An aspartate on one helix of the target, the addiction module toxin RelE from Planctomycetota, accepted hydrogen bonds from two side chains of the starting nanobody at once. Near it lay an exposed strand edge and a hydrophobic patch. All structures and binding effects described here were predicted by computation, and none was measured.

Target sequence: MAYRVEIDRQALKVMAGLPNKIQRQIAERIDSLADDPFPPDAEQIKGQVDIRRIRSGDYRIAYTIRKNILCVLVLRIGDRKDFYRYFDR

Starting nanobody: DVQLVESGGGLVQAGGSLRLSCAASGFTFSDYYMYWGRQAPGKGREWVSGINKKGVTVAYASSVKGRFTISRDNAKNTLYLQMNNLKPEDTALYYCVKADGERGTFGGLNLVGGYWGQGTQVTVSS

Predicted structure:
């Protein structure tokens, strides 16, 4: 069964400000989560047991998985330098 | 040559539901991101929801998240919007929108350059 993927509004705002080529690359990575939400480069964000991240070039994509309803929620998209600040502890 | 024909609008009481449909023709429907937009009386056009080519990745405006569900049937060239728990502020002309140019991404939130249908009226009475 494929997952449904939903992109949070804040992540959409970041994506909309990026060059078209970068947007397409990120969209392809996000779409692939529907078939496999656990790709090899997915890592848990330190201190965030339910949040994983994947990469697209210099960008990081944070998401969570609701297995019981087969849903992936994309929470944040950001440049590697600024990405982890959102998850500050 | 591109045609988008919306249907399913009407008058409904608050708390009610409607299902909008958009019949698409004149292009390869499955190659494009599709969107729903709306325009309330006296207001500008507003992006409501978007869906990727395969129908597996979706996004919603904050005002409709949890109440509206976008879907598509690529075999029937049809886009859908299920609207539940309707509110008077949902009153608007609802448009099916085809992404322009490069088949779209979710980056087209302002819908500039998209092809818009003629719309279907949704009126929610209090």
């Amino acid at each position: 069964m494929a997952y449904r993927v939903e992109i949070d509004r804040q992540a959409l705002k970041v994506m909309a400000g990026l060059p078209n080529k970068i947007q397409r690359q990120i969209a392809e990575r996000i779409d692939s989560l529907a078939d496999d939400p656990f790709p090899p480069d997915a890592e848990q964000i330190k201190g965030q047991v339910d949040i994983r991240r994947i990469r697209s070039g210099d960008y990081r994509i944070a998401y969570t998985i609701r297995k019981n309803i087969l849903c992936v929620l994309v929470l944040r998209i950001g440049d590697r330098k600024d990405f982890y600040r959102y998850f500050d502890r | 040559d591109v045609q988008l024909v919306e249907s399913g609008g009407g008058l409904v009481q608050a708390g009610g539901s409607l299902r909008l449909s958009c019949a698409a023709s004149g292009f390869t429907f499955s190659d494009y991101y599709m969107y729903w937009g709306r325009q309330a009386p006296g207001k500008g056009r507003e992006w409501v929801s978007g869906i990727n080519k395969k129908g597996v990745t979706v996004a919603y405006a904050s005002s409709v998240k949890g109440r509206f569900t976008i879907s598509r049937d690529n075999a029937k060239n049809t886009l859908y919007l299920q609207m539940n728990n309707l509110k008077p502020e949902d009153t608007a002309l609802y448009y099916c929108v085809k992404a322009d140019g490069e088949r779209g991404t979710f980056g087209g939130l302002n819908l500039v350059g998209g092809y818009w249908g003629q719309g279907t009226q949704v009126t929610v009475s209090s």

Numbering runs sequentially along each chain rather than following an antibody scheme. The aspartate was the target's Asp31, and its partners were Asn52 and Thr57 in the nanobody's CDR2 loop. Val56 and Val58 of that loop paired backbone to backbone with the target's strand at Val5 and Ile7. From CDR3, Phe106 and Leu109 lay against the patch around the target's Leu12. Each round edited the current lead, initially this starting nanobody, and was compared with it.

Round 1 changed tyrosine 33 to tryptophan in CDR1, where the tyrosine only grazed the target's Ala27 and Asp31. The predicted effect was negative. Tryptophan brushed Ala27 alone, so the larger ring apparently gained no packing while removing a hydroxyl from near the aspartate.

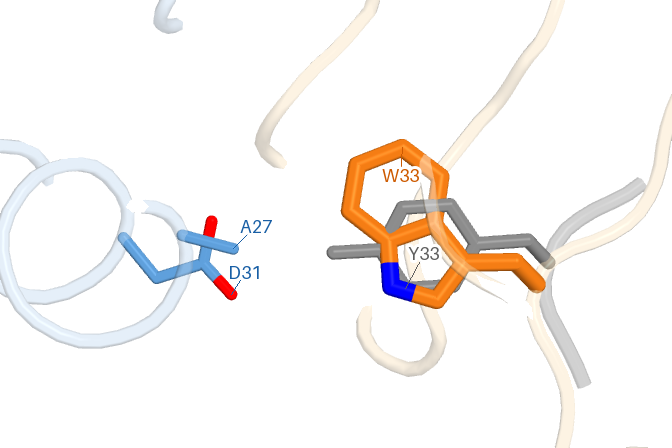
Tyrosine 33 to tryptophan beside the target's Ala27 and Asp31, with the old side chain gray, the new one orange and target residues blue. The close-ups each come from a single predicted structure, whose polar contacts are dashed; the text goes by what most predictions agree on, which may be fewer bonds.

Round 2 made two CDR3 edits, glutamate 102 to arginine and leucine 109 to phenylalanine. The glutamate had skimmed the target's Arg24, and the leucine had rested on its Leu12 and Ala16. The pair was predicted to improve binding and was kept in the current lead. Arg102 made no lasting contact, while Phe109 retained both of the leucine's partners and reached the target's Arg9. Broader coverage by the ring is a plausible explanation, although neither edit was tested alone.

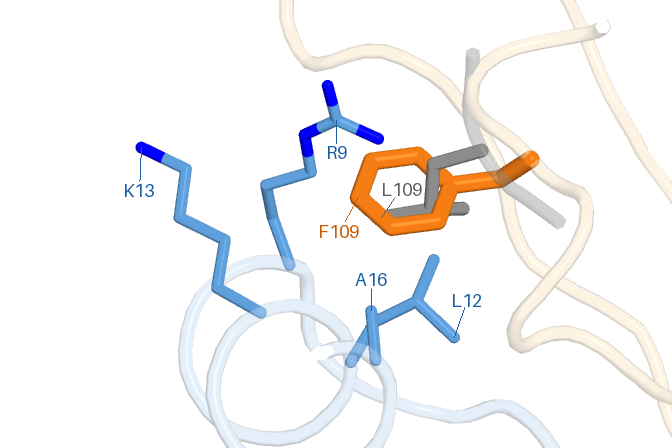
Leucine 109 to phenylalanine, with the target's Arg9, Leu12, Lys13 and Ala16.

In round 3, the edits were asparagine 52 to arginine and threonine 57 to isoleucine. Both original residues hydrogen-bonded to the target's Asp31, and the threonine also touched its Val5 and Ile7. This combination was predicted to be strongly deleterious. No reliable binding arrangement emerged. Isoleucine lacks a hydroxyl and arginine is much longer than asparagine, so both bonds may have been disturbed.

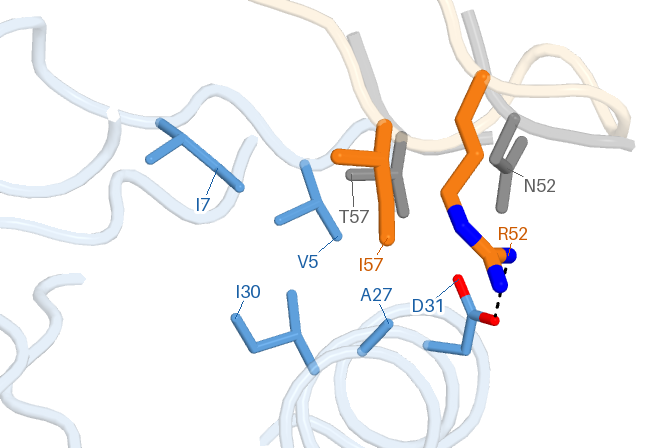
Asparagine 52 to arginine and threonine 57 to isoleucine, near the target's Val5, Ile7 and Asp31.

Round 4 took threonine 57 to alanine alone, editing the residue that linked the target's Val5 and Ile7 with Asp31. The predicted effect was strongly negative. Alanine touched only Val5, and the nanobody's Ile70 lost a backbone hydrogen bond to the target's Arg4. Threonine seemed to do two jobs, with its methyl group serving the hydrophobic strand residues and its hydroxyl serving the aspartate.

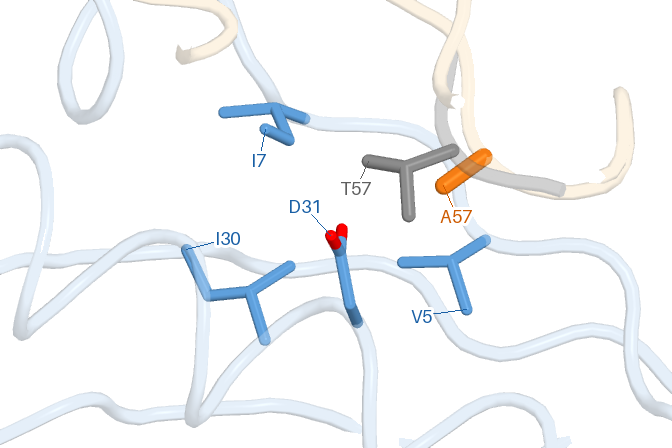
Threonine 57 to alanine, among the target's Val5, Ile7, Ile30 and Asp31.

Round 5 combined glycine 55 to aspartate with alanine 59 to proline in CDR2. The glycine had lightly touched the target's Arg4, and the alanine its Ile7 and Leu12. Together they were predicted to impair binding severely. The model could not place the nanobody with confidence. Replacing glycine and introducing proline both restrict the backbone, so either might have distorted the segment that paired with the target's strand.

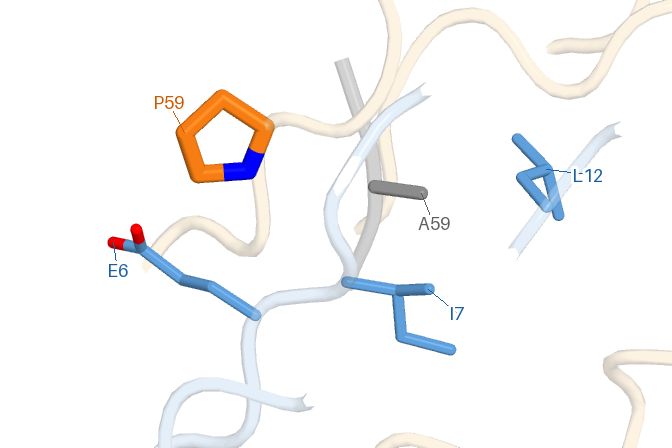
Alanine 59 to proline, beside the target's Glu6, Ile7 and Leu12.

Phenylalanine 109 to glutamate, in round 6, replaced the ring lying on the target's Arg9, Leu12 and Ala16. The edit was predicted to be deleterious. Glutamate held no stable contact, even with the arginine, although the nanobody's Thr105 gained packing against the target's Gln23. A carboxylate is costly to strip of water and probably suited this largely nonpolar surface poorly.

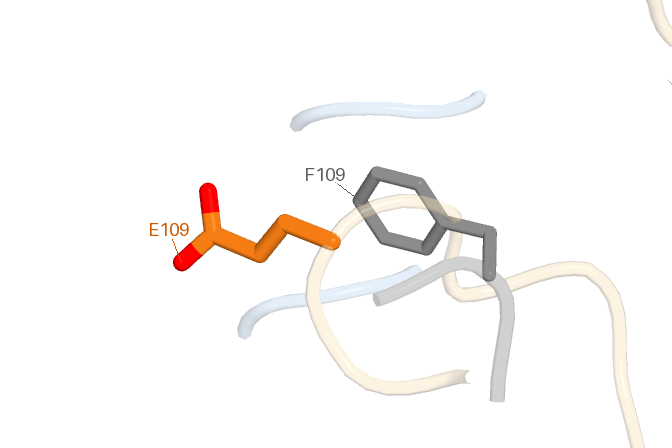
Phenylalanine 109 to glutamate, with the earlier nanobody superimposed on the new pose.

Round 7 paired arginine 103 to isoleucine with threonine 105 to serine in CDR3. The arginine lay against the target's Arg24 despite their like charges, while the threonine hydrogen-bonded to the target's Gln23 and touched Arg24 and Ala27. The predicted effect was negative. Ile103 only grazed Arg24, and Ser105 kept the hydrogen bond but lost the packing. The lost surface contact may have outweighed any relief from charge repulsion.

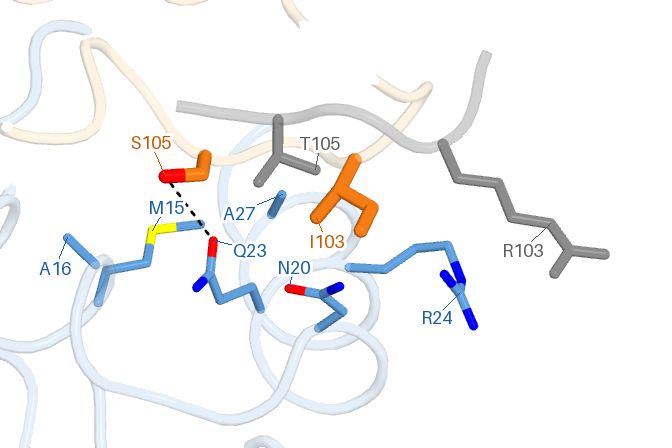
Arginine 103 to isoleucine and threonine 105 to serine, near the target's Gln23, Arg24 and Ala27.

Round 8 brought asparagine 52 to aspartate and glycine 107 to threonine. The asparagine had bonded to the target's Asp31, and the CDR3 glycine had brushed its Ala16 and Gln23. These edits were predicted to impair binding. The nanobody docked differently, with Thr107 touching the target's Ile7 and Ile30 and hydrogen-bonding to Asp31, while Asp52 had no steady partner. Repulsion between the two aspartates may have contributed, and the new contacts belonged to a different pose rather than adding to the old one.

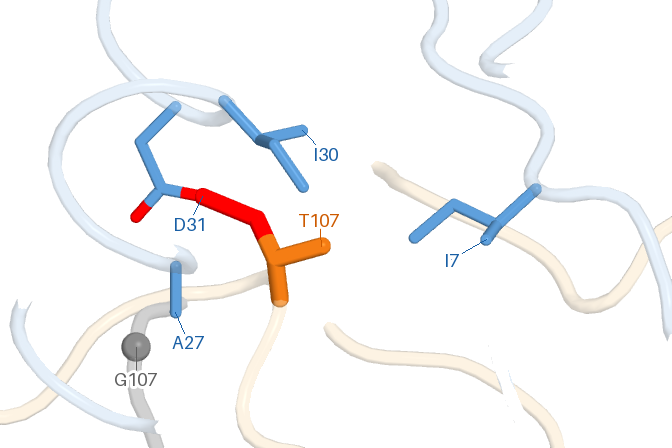
Glycine 107 to threonine, with the target's Ile7, Ala27, Ile30 and Asp31 and the earlier nanobody overlaid on the new pose.

In round 9, valine 58 to threonine accompanied arginine 103 to isoleucine. Besides pairing with the target's strand, the valine lay on its Arg4 and Glu6, and the arginine lay on its Arg24. The pair was predicted to be highly deleterious. Ile103 still touched Arg24. Thr58 kept the backbone bonds but lost the side-chain packing, and the nanobody's Ile70 lost its bond to Arg4. Valine's nonpolar surface may have supported the strand pairing, though its role was not isolated.

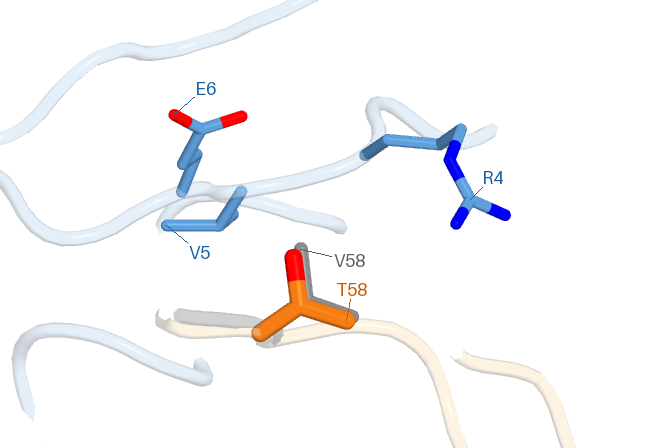
Valine 58 to threonine, along the target's Arg4, Val5 and Glu6.

Round 10 changed threonine 57 to glutamate, again at the residue touching the target's Val5, Ile7 and Asp31. Binding was predicted to be greatly impaired. No dependable pose was found, probably because a longer, negative side chain would face the aspartate from a cramped, partly hydrophobic site.

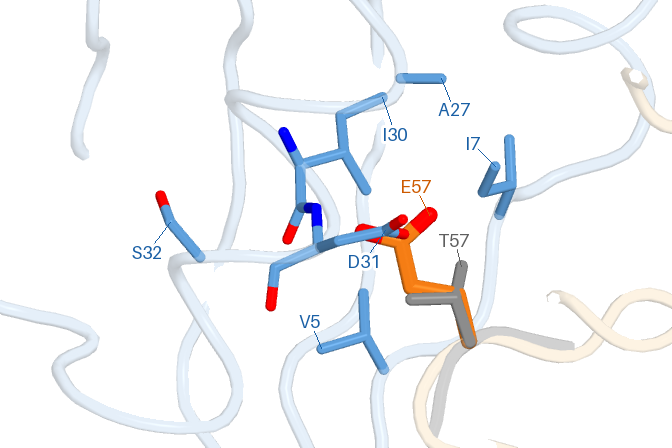
Threonine 57 to glutamate, with the variant laid onto the earlier pose near the target's Val5, Ile7 and Asp31.

Asparagine 52 to glutamine and phenylalanine 106 to isoleucine made up round 11. The asparagine had bonded to the target's Asp31, and the ring had covered its Ile7 and Leu12. The predicted effect was strongly negative. The nanobody's placement became uncertain. A longer amide could have missed the aspartate, or a smaller hydrophobe could have left a gap.

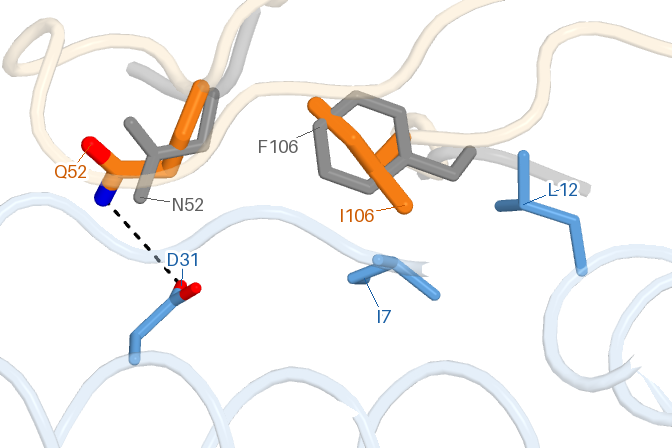
Asparagine 52 to glutamine and phenylalanine 106 to isoleucine, with the target's Ile7, Leu12 and Asp31.

Round 12 joined threonine 105 to serine with glycine 107 to leucine. The threonine had engaged the target's Gln23, Arg24 and Ala27, while the glycine had skimmed its Ala16 and Gln23. The variant was predicted to impair binding substantially. Leu107 reached the target's Leu12 and Met15, but Ser105 kept only faint contacts. Although the nanobody gained polar links to the target's Asp31 and Asp35, its Thr57 and Val58 lost their hold on Ile7. The added bulk may have levered CDR2 partly off the strand.

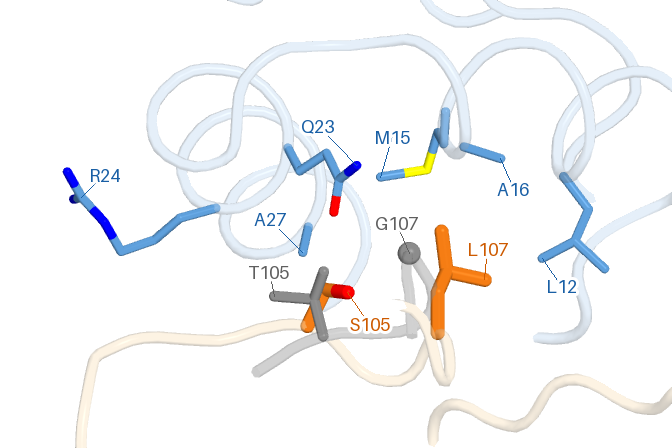
Threonine 105 to serine and glycine 107 to leucine, near the target's Leu12, Met15, Gln23 and Ala27.

Round 13 tested arginine 103 to glutamate with threonine 105 to asparagine. Both old residues touched the target's Arg24, and the threonine also met its Gln23 and Ala27. This was predicted to be deleterious. Glu103 merely brushed Arg24, and Asn105 touched only Gln23, without the hydrogen bond. An opposite charge nearby did not produce a salt bridge, leaving little to offset the lost packing.

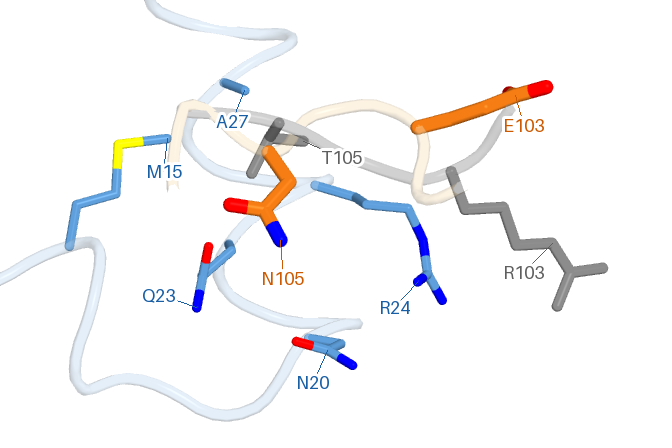
Arginine 103 to glutamate and threonine 105 to asparagine, beside the target's Asn20, Gln23, Arg24 and Ala27.

Round 14 isolated threonine 105 to asparagine, at the residue spanning the target's Gln23, Arg24 and Ala27. The predicted effect was negative, and large. Asparagine bonded to and touched Gln23 but left the other two. Like serine, it suggested that a hydrogen bond could not replace threonine's compact packing against the helix. The contacts did not explain why the loss had been milder alongside Glu103.

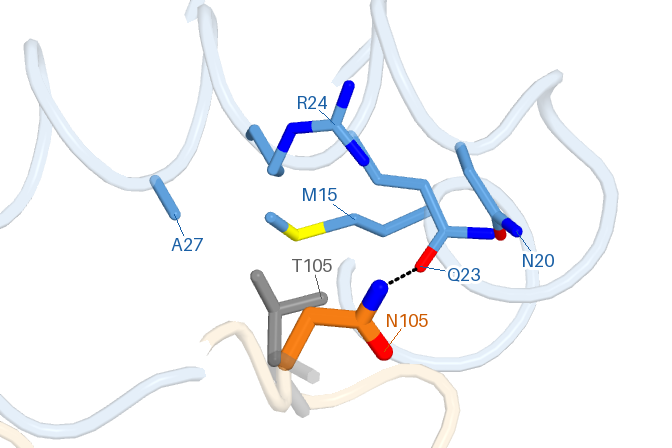
Threonine 105 to asparagine, with the target's Gln23, Arg24 and Ala27.

Round 15 combined tyrosine 33 to methionine with asparagine 52 to arginine. The tyrosine had grazed the target's Ala27 and Asp31, and the asparagine had bonded to Asp31. The edits were predicted to impair binding. Met33 found no steady partner, whereas Arg52 touched Ala27 and formed a salt bridge with Asp31. Losing the tyrosine or accommodating the long arginine may have cost more than that bridge returned.

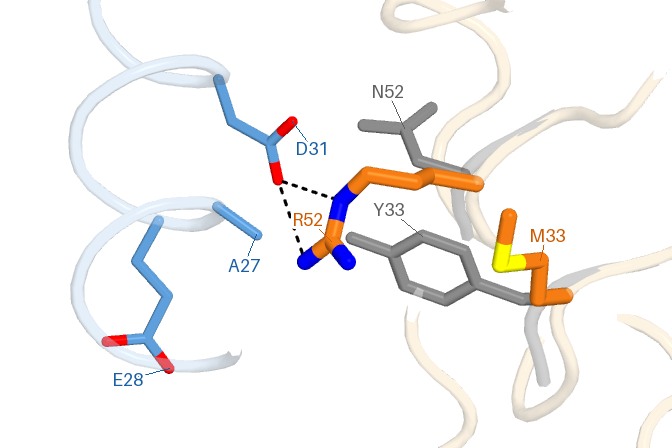
Tyrosine 33 to methionine and asparagine 52 to arginine, by the target's Ala27, Glu28 and Asp31.

Round 16 changed phenylalanine 106 to tryptophan, at the ring covering the target's Ile7 and Leu12. The edit was predicted to be beneficial and joined the current lead. Tryptophan kept both contacts, extended to the target's Met15, Ala27 and Ile30, and hydrogen-bonded to Asp31. Its indole ring probably filled the hydrophobic pocket more completely while offering an NH group to the aspartate at the rim. The nanobody's Ala59 also settled onto Ile7 and Leu12. The predicted gain came despite Tyr60 and Lys65 losing contacts with the target's Glu6 and Thr105 losing its bond to Gln23.

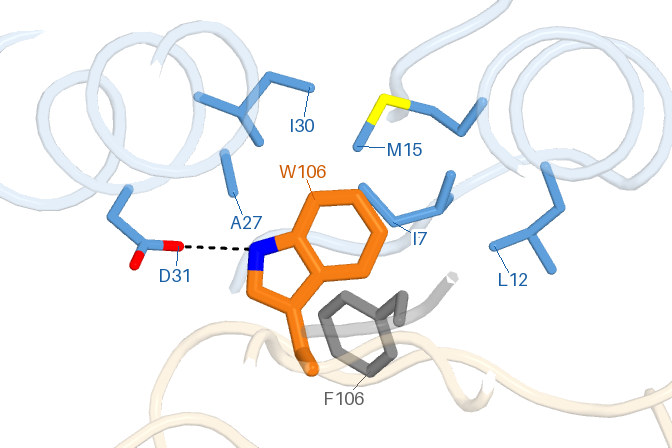
Phenylalanine 106 to tryptophan, among the target's Ile7, Leu12, Met15, Ala27, Ile30 and Asp31.

Round 17 introduced tyrosine 33 to lysine and phenylalanine 109 to glutamate. In the current lead, the tyrosine now hydrogen-bonded to the target's Asp31, and the phenylalanine covered its Leu12, Met15, Ala16 and Gln23. The pair was predicted to be severely deleterious. Lys33 made no lasting contact and Glu109 only skimmed Ala16, while the nanobody's Ala59 and Lys65 lost contacts with the target's Ile7. Flexible, charged side chains appeared to be poor substitutes for these rings.

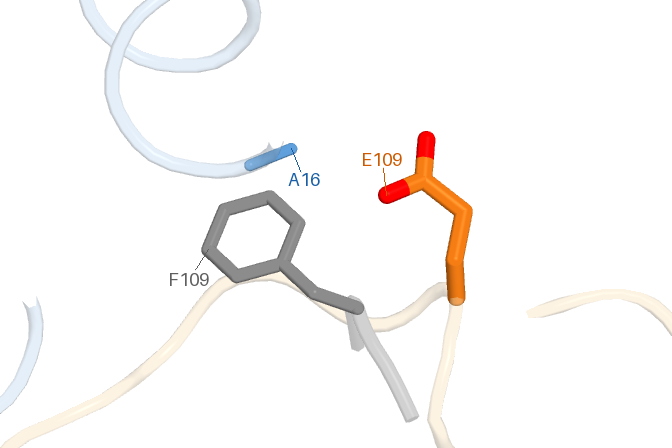
Phenylalanine 109 to glutamate near the target's Ala16, with the earlier nanobody superimposed on the new pose.

Threonine 57 to lysine, in round 18, replaced the link between the target's Val5, Ile7 and Asp31. It was predicted to impair binding heavily. Lysine formed salt bridges with the target's Asp31 and Asp35, but the pose shifted, breaking the bonds from the nanobody's Asn52 to Asp31 and from its Val56 to the target's Val5. Taken with alanine and glutamate, this suggested that the site needed threonine's size and mixed character more than any charge.

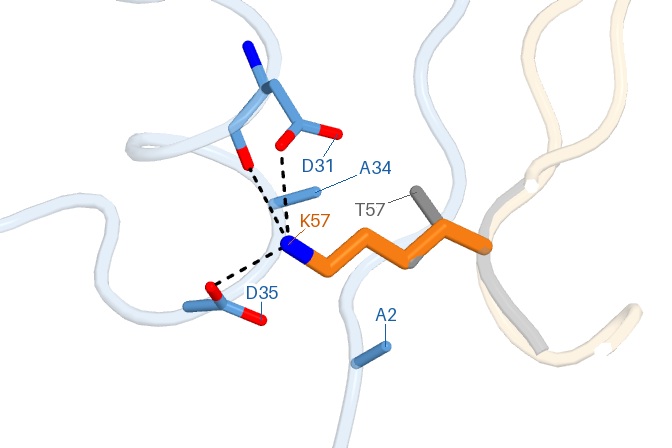
Threonine 57 to lysine, with the target's Ala2, Asp31, Ala34 and Asp35 and the earlier nanobody overlaid on the new pose.

Round 19 paired valine 56 to threonine with arginine 103 to isoleucine. The valine made a backbone bond with the target's Val5 and touched its Ala34, and the arginine now lay against its Asn20, bonding to it through the backbone. The predicted effect was positive, and both edits entered the current lead. Thr56 preserved the valine's contacts, and Ile103 kept the packing on Asn20 without the bond. The nanobody's Lys54 gained a salt bridge with the target's Asp35, while its Lys53 approached the like-charged Arg24. The new bridge may have helped, but the contacts did not clearly explain the gain. Ile103 had also appeared in two unfavorable pairs, so neither edit could take the credit alone.

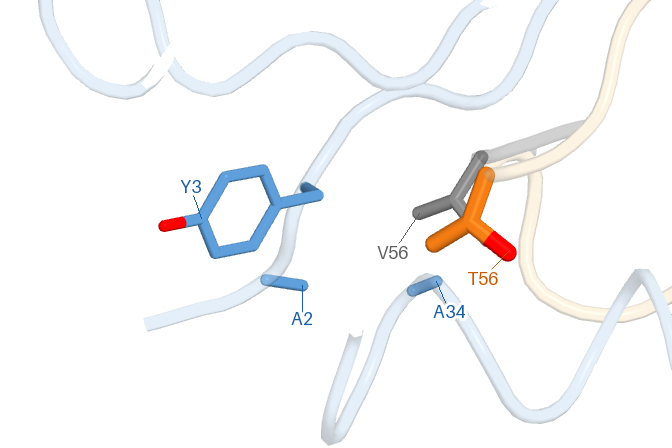
Valine 56 to threonine, beside the target's Ala2, Tyr3 and Ala34.

That design was the best overall, with a confidently modelled interface and much better predicted binding than the start. It carried valine 56 to threonine, glutamate 102 to arginine, arginine 103 to isoleucine, phenylalanine 106 to tryptophan and leucine 109 to phenylalanine.

Final nanobody: DVQLVESGGGLVQAGGSLRLSCAASGFTFSDYYMYWGRQAPGKGREWVSGINKKGTTVAYASSVKGRFTISRDNAKNTLYLQMNNLKPEDTALYYCVKADGRIGTWGGFNLVGGYWGQGTQVTVSS

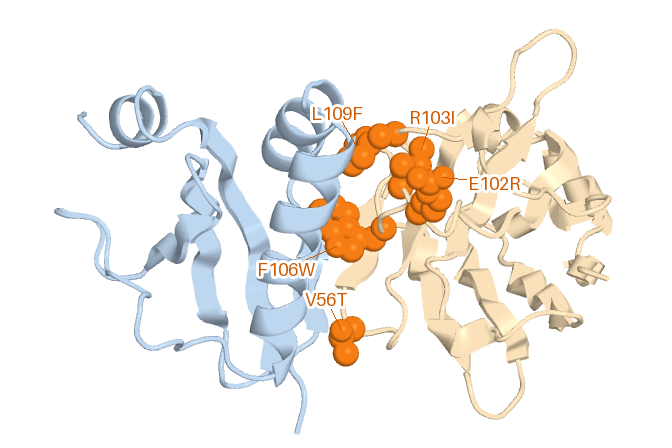
The whole final complex, with the target pale blue, the nanobody pale orange and the side chains that differ from the start as orange spheres.

For this target, the predictions favored surrounding Asp31 with neutral hydrogen-bond donors, supplied by the nanobody's Tyr33, Asn52, Thr57 and Trp106. They favored an undisturbed CDR2 pairing with the target's strand, with threonine at 57 and valine at 58 among the residues to preserve. The hydrophobic surface formed by the target's Ile7, Leu12, Met15, Ala16, Ala27 and Ile30 was best served by large aromatics, tryptophan at 106 and phenylalanine at 109, with a compact threonine at 105 against the helix. The predictions disfavored charges at nanobody positions 57 and 109 and, less certainly because those edits came in pairs, charges at 33 and 52 or any replacement of Gly55, Ala59 or Gly107. New salt bridges did not compensate when the strand pairing or the existing hydrogen bonds to the target's Asp31 were given up.